The target is a fasciclin domain-containing protein from a Sphingomonadaceae bacterium.

Target sequence: MKLRMKYLALPMFATAMALTACGDTATDTPEGEPTEQIAEGPGTAIDVLAGNEDFSTLTAALESAGLTETLTGTGPFTILAPNNAAFDKLEDGTVDDLLKPENQAKLTGLLTYHIIPGKVDAAALAKIIADGGGSAEIGTVSGGKLTARMDGEDIMLTDEAGGLSKITSVDVETSNGTIHVIDSVAMPAAE

Starting minibinder: QKYAKLLPSDVVIEDGQWSKWDKARYNDGTEIDVKVKVTRDGIEYTVEFETKDGRTKTVTFNWYGSESDLVSFLNFLFFLFFFNN

Folding the sequences together gives this model.
């Protein structure tokens, strides 16, 4: 197989330095160019998560890990997004500890364990599980794996620490991927 | 408007072969020299990155999408693994 490595298309105005064109003293923010209204479709995965208070812990974690800019990229990817209730199942202080600057590498590893390569919607997951004879390993961006299976109509994930997560809301559309809401934080294997 | 790209891209990545060294540039002006190897076994892909300053990263995943989406995803992986503030 041959893959051509091309740069991504640049934004329509790469390297614009708007602030240096401001002049001085009277800060009339330059009006943006006359633009058509932006379509009201979903924003990026980060925009969708940041716009919903039920993912405030996940959003704060992504910001602390420095991943928000990365996740505005073209993708495609799939995020297994624990809501705030999922984070509340962790022992007290676990999130606060992960958010410490000295734990940024651990936090990045945990967060990238929740990212699946490509746009993997619920139908695709169900097919992958069926093709695997009732269960399938799903690789994550961290390099860790999840085991996916059906439990009735629910998709269940077993993490490398032996924990279980259930996908509670599927196919949340974004411009650069798909979000599935999960009810527990998936944990990669301990060192 | 964050992006990463490999400069300039005539580079062909053959299955199981390292690419030539090429430059990746971020919008903050940072440049790093990187090469990549993609190995495919059916729908399973192993992607290895190496930078000239000695950093390496390897990830294995199944890919069910188009090849053009895979190229976009490789650029995303590169950005994820090697972008530092």

All structures and binding outcomes here are a model's in silico predictions, not measurements.

## Three charged residues

What do K2H, D15F and E67L do to the starting binder? They are predicted to be neutral, so the start remains the baseline. H2 adds a hydrogen bond to target E69, while F15 and L67 trade target M1 for L3 as the pose shifts. The rearranged contacts bring no evident net gain.

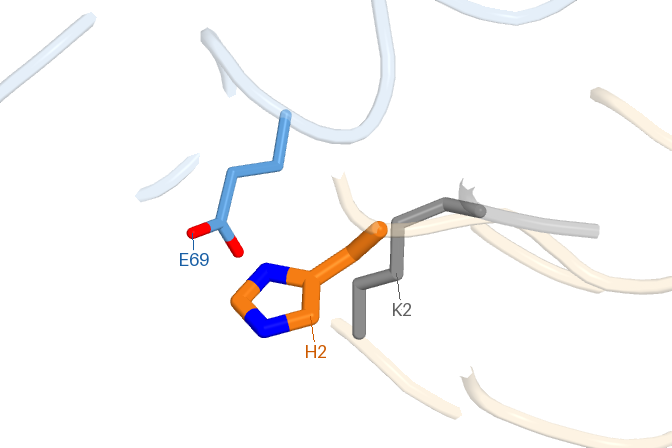
K2H beside target E69, with the old side chain gray, the new one orange and target residues blue. Throughout, dashed lines are the polar contacts of just the one model drawn; the discussion ignores those that don't recur across predictions.

## Phenylalanine in, phenylalanine out

How do E14F and F81L fare? Computed binding holds level. The binder shifts, position 14 leaves target K2, and position 81 leaves target V141, while binder F76 gains target I115. Neither original side chain appears essential.

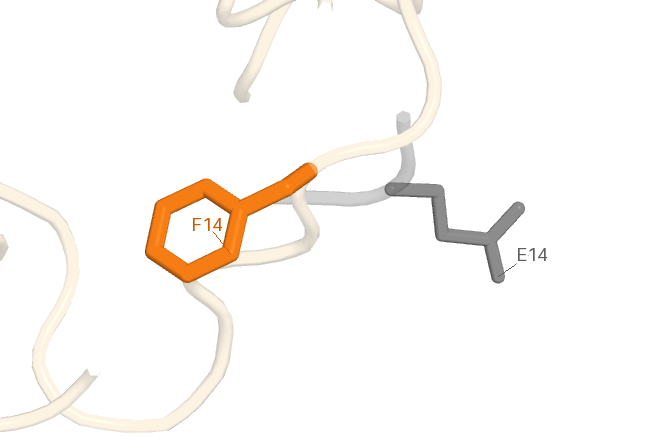
E14F, with the old binder overlaid on the new pose.

## Two loop aromatics

What follows from Y3V and W63Q? The variant underperforms in silico, and no reliable pose emerges. Binder Y3 has no steady contact to lose, but W63 rests against target P76, P117 and G118. Glutamine probably cannot replace a broad ring on that proline-rich surface.

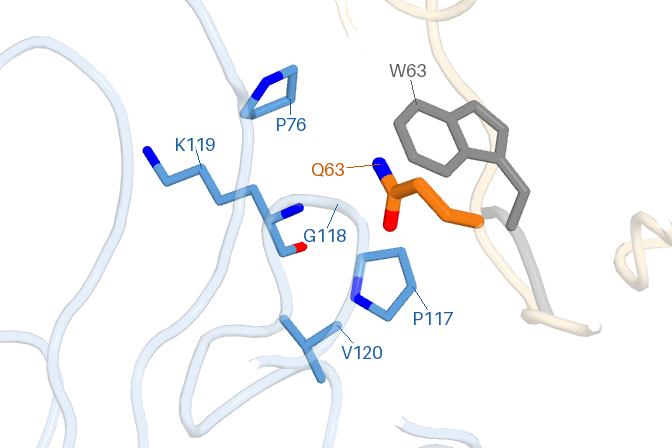
W63Q near target P76, P117 and G118.

## A valine and an asparagine

Do V11L and N75S matter? They are expected to leave affinity about unchanged. Binder position 11 exchanges a backbone hydrogen bond with target M5 for glancing contacts, and position 75 only grazes M5 either way. That hydrogen bond seems dispensable.

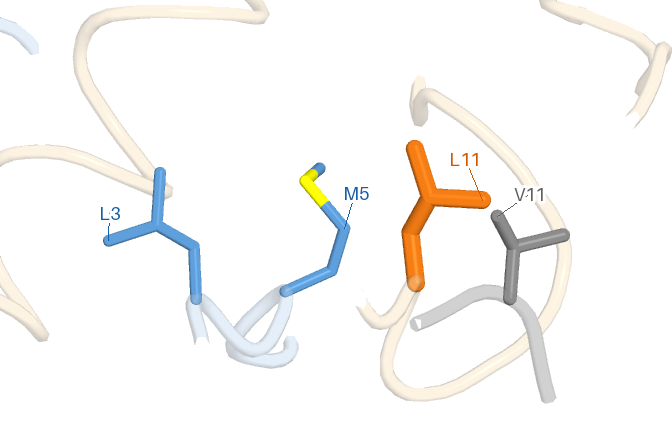
V11L beside target L3 and M5.

## Polar for polar

What about K2R, S9D and E44D? The set is predicted to be neutral, despite a shifted pose. Binder R2 loosens its contact with target E69, D9 loses a faint contact with target K6, and position 44 stays unengaged. Two substitutions preserve charge, which may limit the effect.

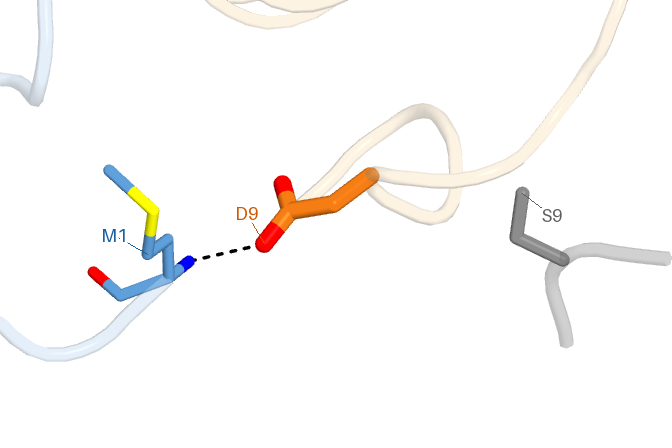
S9D with target M1, the old binder overlaid on the new pose.

## Strand, loop and helix

Where do N62D, Y64R and L77W lead? Computed binding goes down, and the binder's placement becomes uncertain. In the baseline, Y64 meets target I128 and L77 meets target V141. Arginine may suit the first nonpolar site poorly, tryptophan may crowd the second, and aspartate could repel nearby target E137.

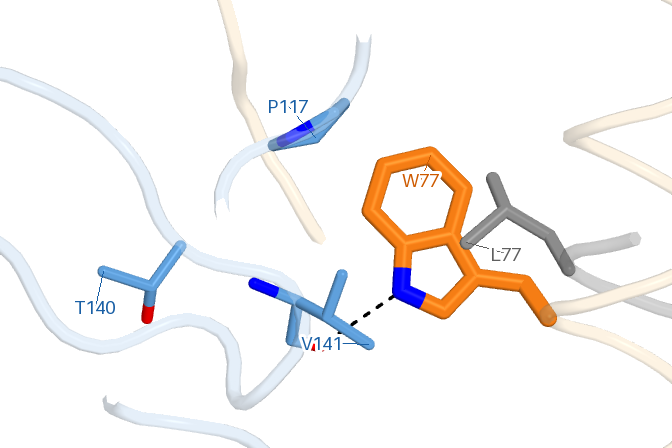
L77W near target P117, T140 and V141.

## Size and polarity

How does the binder take Y45W, V59N and L80E? They are expected to reduce affinity, with no dependable pose. Baseline Y45 touches target M1, while V59 and L80 both lean on target V141, and L80 also reaches target T70 and T112. Burying an amide and a charge there is probably costly.

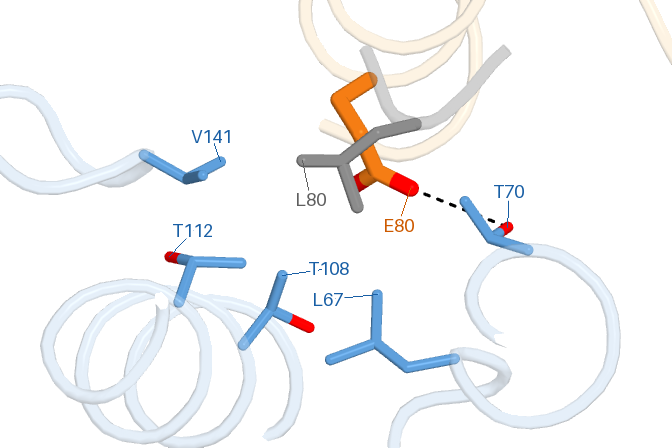
L80E among target T70, T112 and V141.

## One helical turn

What happens with F73M and L77F? The pair is predicted to be deleterious and leaves the docking unresolved. Baseline F73 covers target P76 and P117, with a backbone hydrogen bond to target G75, while L77 sits against target V141. Both replacements remain hydrophobic, suggesting that shape matters too.

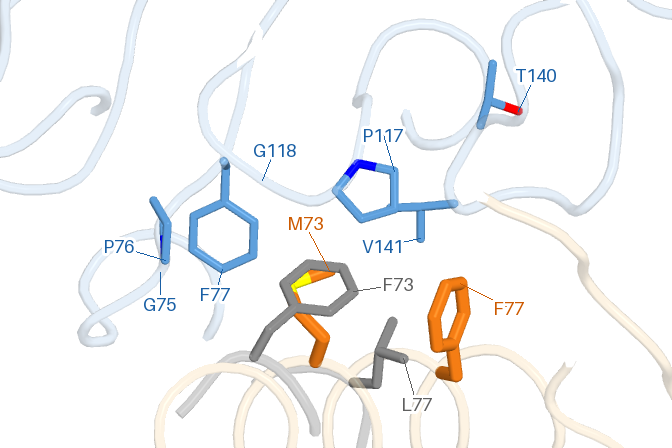
F73M and L77F near target G75, P76, P117 and V141.

## Rings with nitrogen

And E14A with F73W and L77H? This variant underperforms in silico, without a trustworthy pose. Since losing binder E14 is tolerated earlier, suspicion falls on the helix. Tryptophan may be too large against the target prolines, and histidine too polar for target V141.

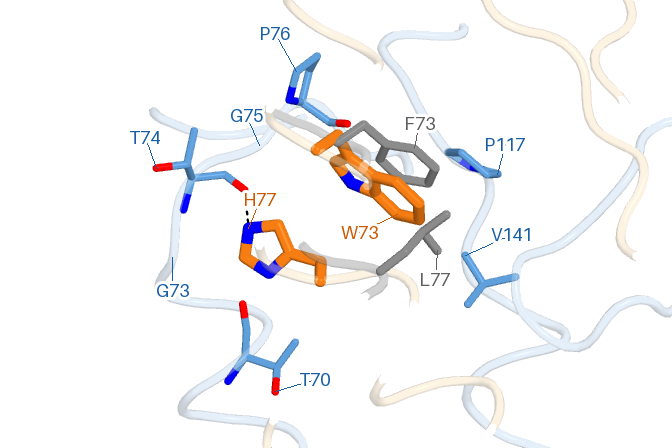
F73W and L77H near target P76, P117 and V141.

## Two glutamines

What do A4Q and S9Q bring? Computed binding goes up, and both enter the baseline. Binder position 4 has no steady contact before or after, while position 9 goes from brushing target K6 to brushing M5, K6 and Y7. Such light contacts do not explain the gain.

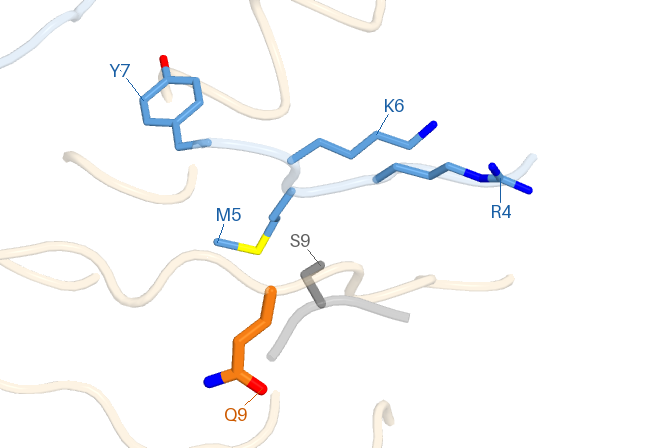
S9Q beside target R4, M5, K6 and Y7.

## Three hydrophobic positions

How do I13L, Y45R and L80F compare with this new baseline? They are predicted to be deleterious, and the pose becomes unreliable. Baseline I13 contacts target L3 and M5, Y45 contacts target M1, and L80 fits among target T70, T112 and V141. Phenylalanine may overfill that site, though any of the three could be responsible.

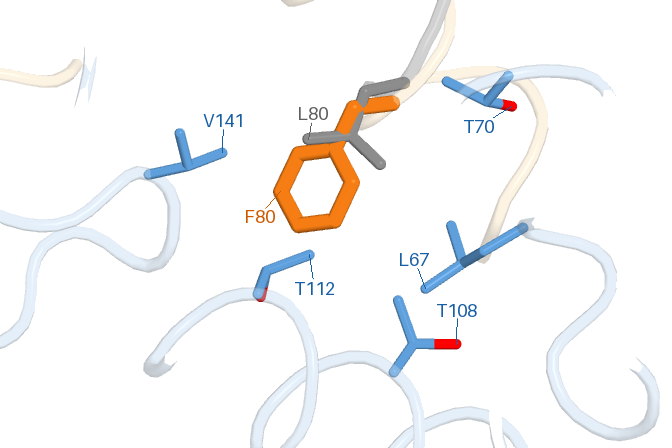
L80F overlaid on the earlier pose, near target T70, T112 and V141.

## Alanine, acid and amide

What comes of V11A, N62E and F79N? The variant outperforms the baseline by a wide margin in silico, and all three are carried forward.

Binder N62 has no steady partner, whereas E62 forms a salt bridge with target K145 and a hydrogen bond to the backbone of target G139. Glutamate's reach and negative charge plausibly drive the gain, although it is not tested alone. Binder A11 loses the backbone bond to target M5, and position 79 still only skims target T70.

The pose also shifts. Binder Y3 gains target T70 and G73, and F76 gains target I115, while binder I13 and E14 release target L3 and K2.

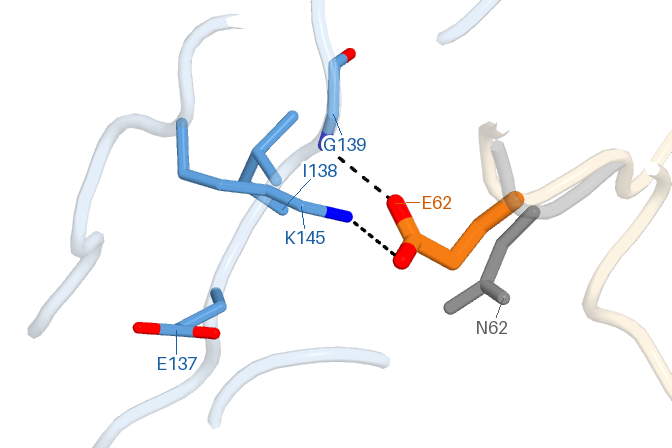
N62E with target E137, I138, G139 and K145.

## Smaller side chains

What is the effect of F61I, W63V and L80N? Computed binding drops sharply, with no credible placement. Baseline F61 and W63 both lie against target P117, and L80 touches target T112. Removing both rings probably uncovers the proline patch, while asparagine makes a nonpolar contact polar.

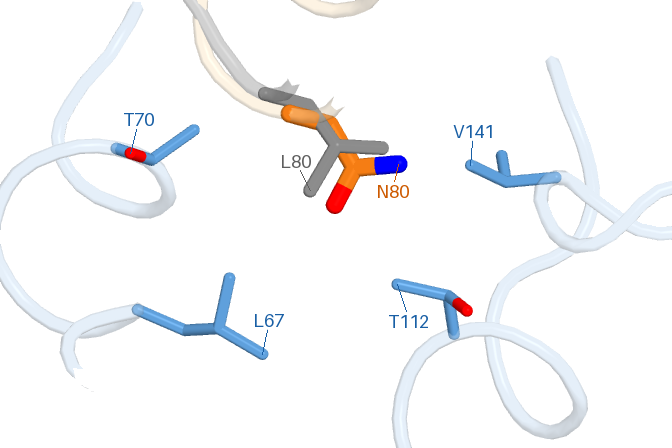
L80N overlaid on the earlier pose, near target L67, T70, T112 and V141.

## Prolines and a glycine

How do Q1P, E62G and S66P play out? They are expected to reduce affinity greatly. Glycine loses both links to target G139 and K145, and binder W63 slips off target P76. Contacts at binder positions 1 and 66 stay minimal, which points to E62, although the prolines could alter the backbone.

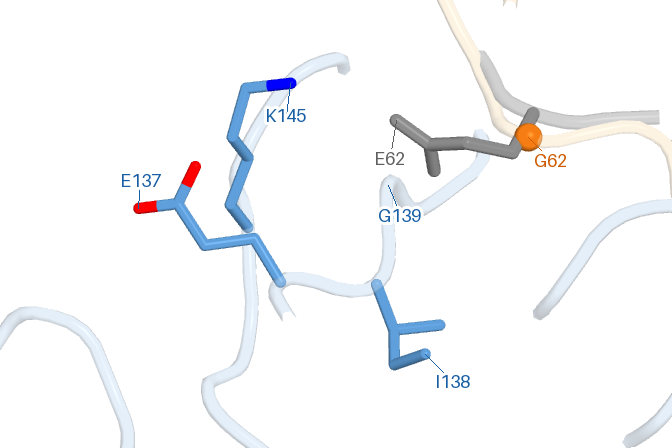
E62G near target G139 and K145.

## Strand neighbours

What if F61M accompanies E62L? The pair is predicted to be strongly deleterious. Binder M61 keeps the contact with target P117, and L62 touches target G139 but cannot form glutamate's polar bonds. New contacts from binder Y64 apparently fail to compensate, while F73 loses target P76 and V141.

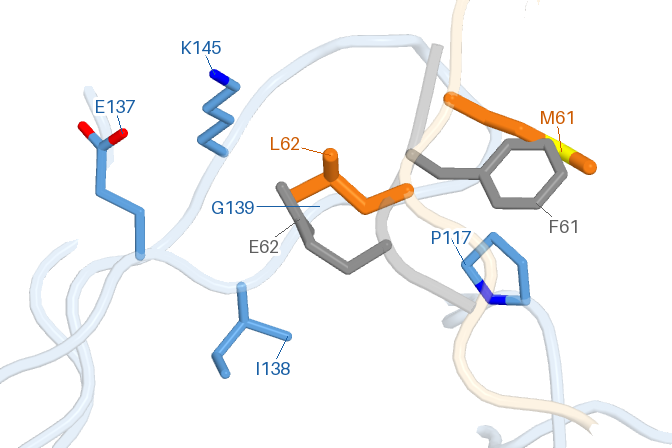
E62L and F61M near target P117, G139 and K145.

## Rings on the helix

What do S72H and L77Y deliver? Computed binding falls steeply. Binder H72 retains target T74, and Y77 even adds a hydrogen bond to the backbone of target V141. However, the pose shifts, pulling binder F73 off target P76 and V141, and F76 off target F77. The added bulk may pry this packing apart.

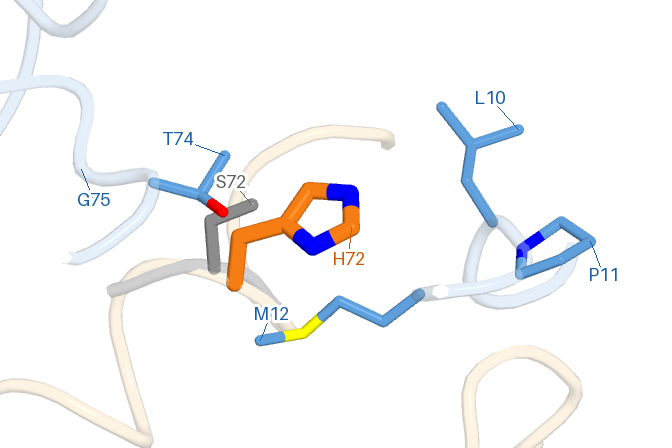
S72H near target T74 and G75, the old binder overlaid on the new pose.

## Branches and a charge

Where do V59I, W63V and F83E leave the design? It underperforms badly in silico, with no settled pose. Baseline V59 only grazes target T140, V141 and G143, and F83 lacks a steady partner. Removing binder W63 from the target prolines is therefore the likeliest cause.

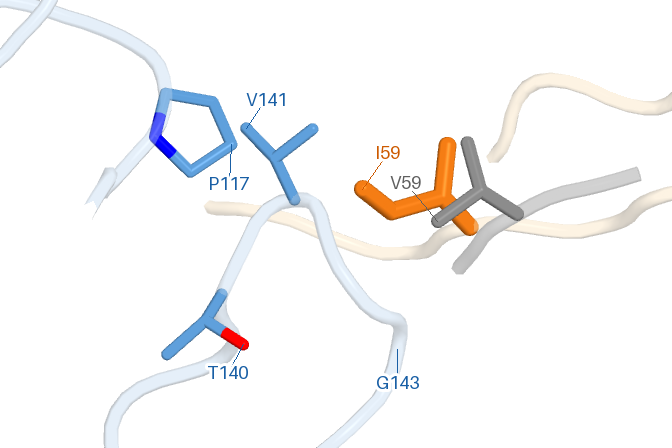
V59I near target P117, T140, V141 and G143.

## A tryptophan and an asparagine

How does W63V behave alongside N85S? The pair is expected to reduce affinity severely, and the binder cannot be placed reliably. Binder N85 makes only slight contact with target A65 and Q104, so the missing tryptophan again looks responsible.

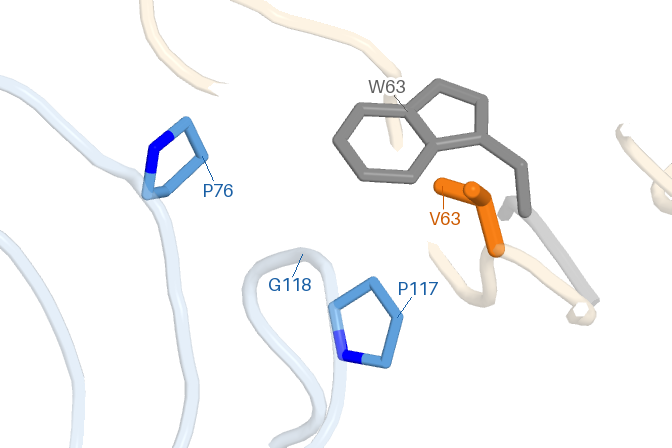
W63V beside target P76, P117 and G118.

## What the target wants

The best design carries A4Q, S9Q, V11A, N62E and F79N, and far outperforms the start in silico.

Its sequence: QKYQKLLPQDAVIEDGQWSKWDKARYNDGTEIDVKVKVTRDGIEYTVEFETKDGRTKTVTFEWYGSESDLVSFLNFLFNLFFFNN

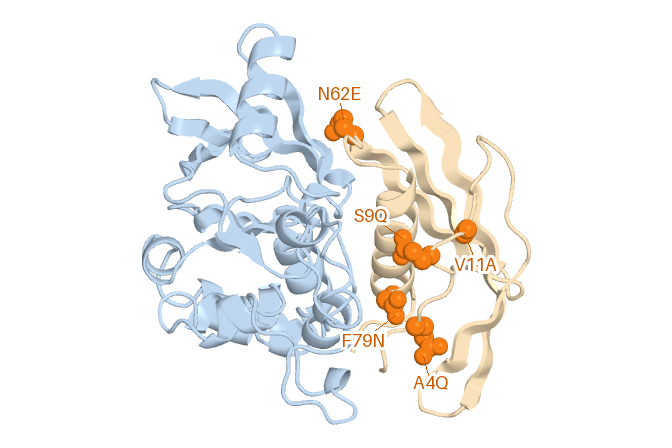
The final complex, with the target pale blue, the binder pale orange and side chains that differ from the start as orange spheres.

The predictions favor aromatic rings at binder F61, W63 and F73, over the patch formed by target P76 and P117. Along the binder helix, F76 covers target T70, L71, F77, I115 and V141, while leucines appear to suit positions 77 and 80, against target V141 and T112. Beside this hydrophobic core, they favor glutamate at binder position 62, reaching target K145 and the G139 backbone. Several contacts with the target's N-terminal segment appear expendable.

They argue against shrinking W63, replacing E62, F73 or L80, or putting a ring at position 77. Every variant combines substitutions, so these preferences are inferences from recurring patterns.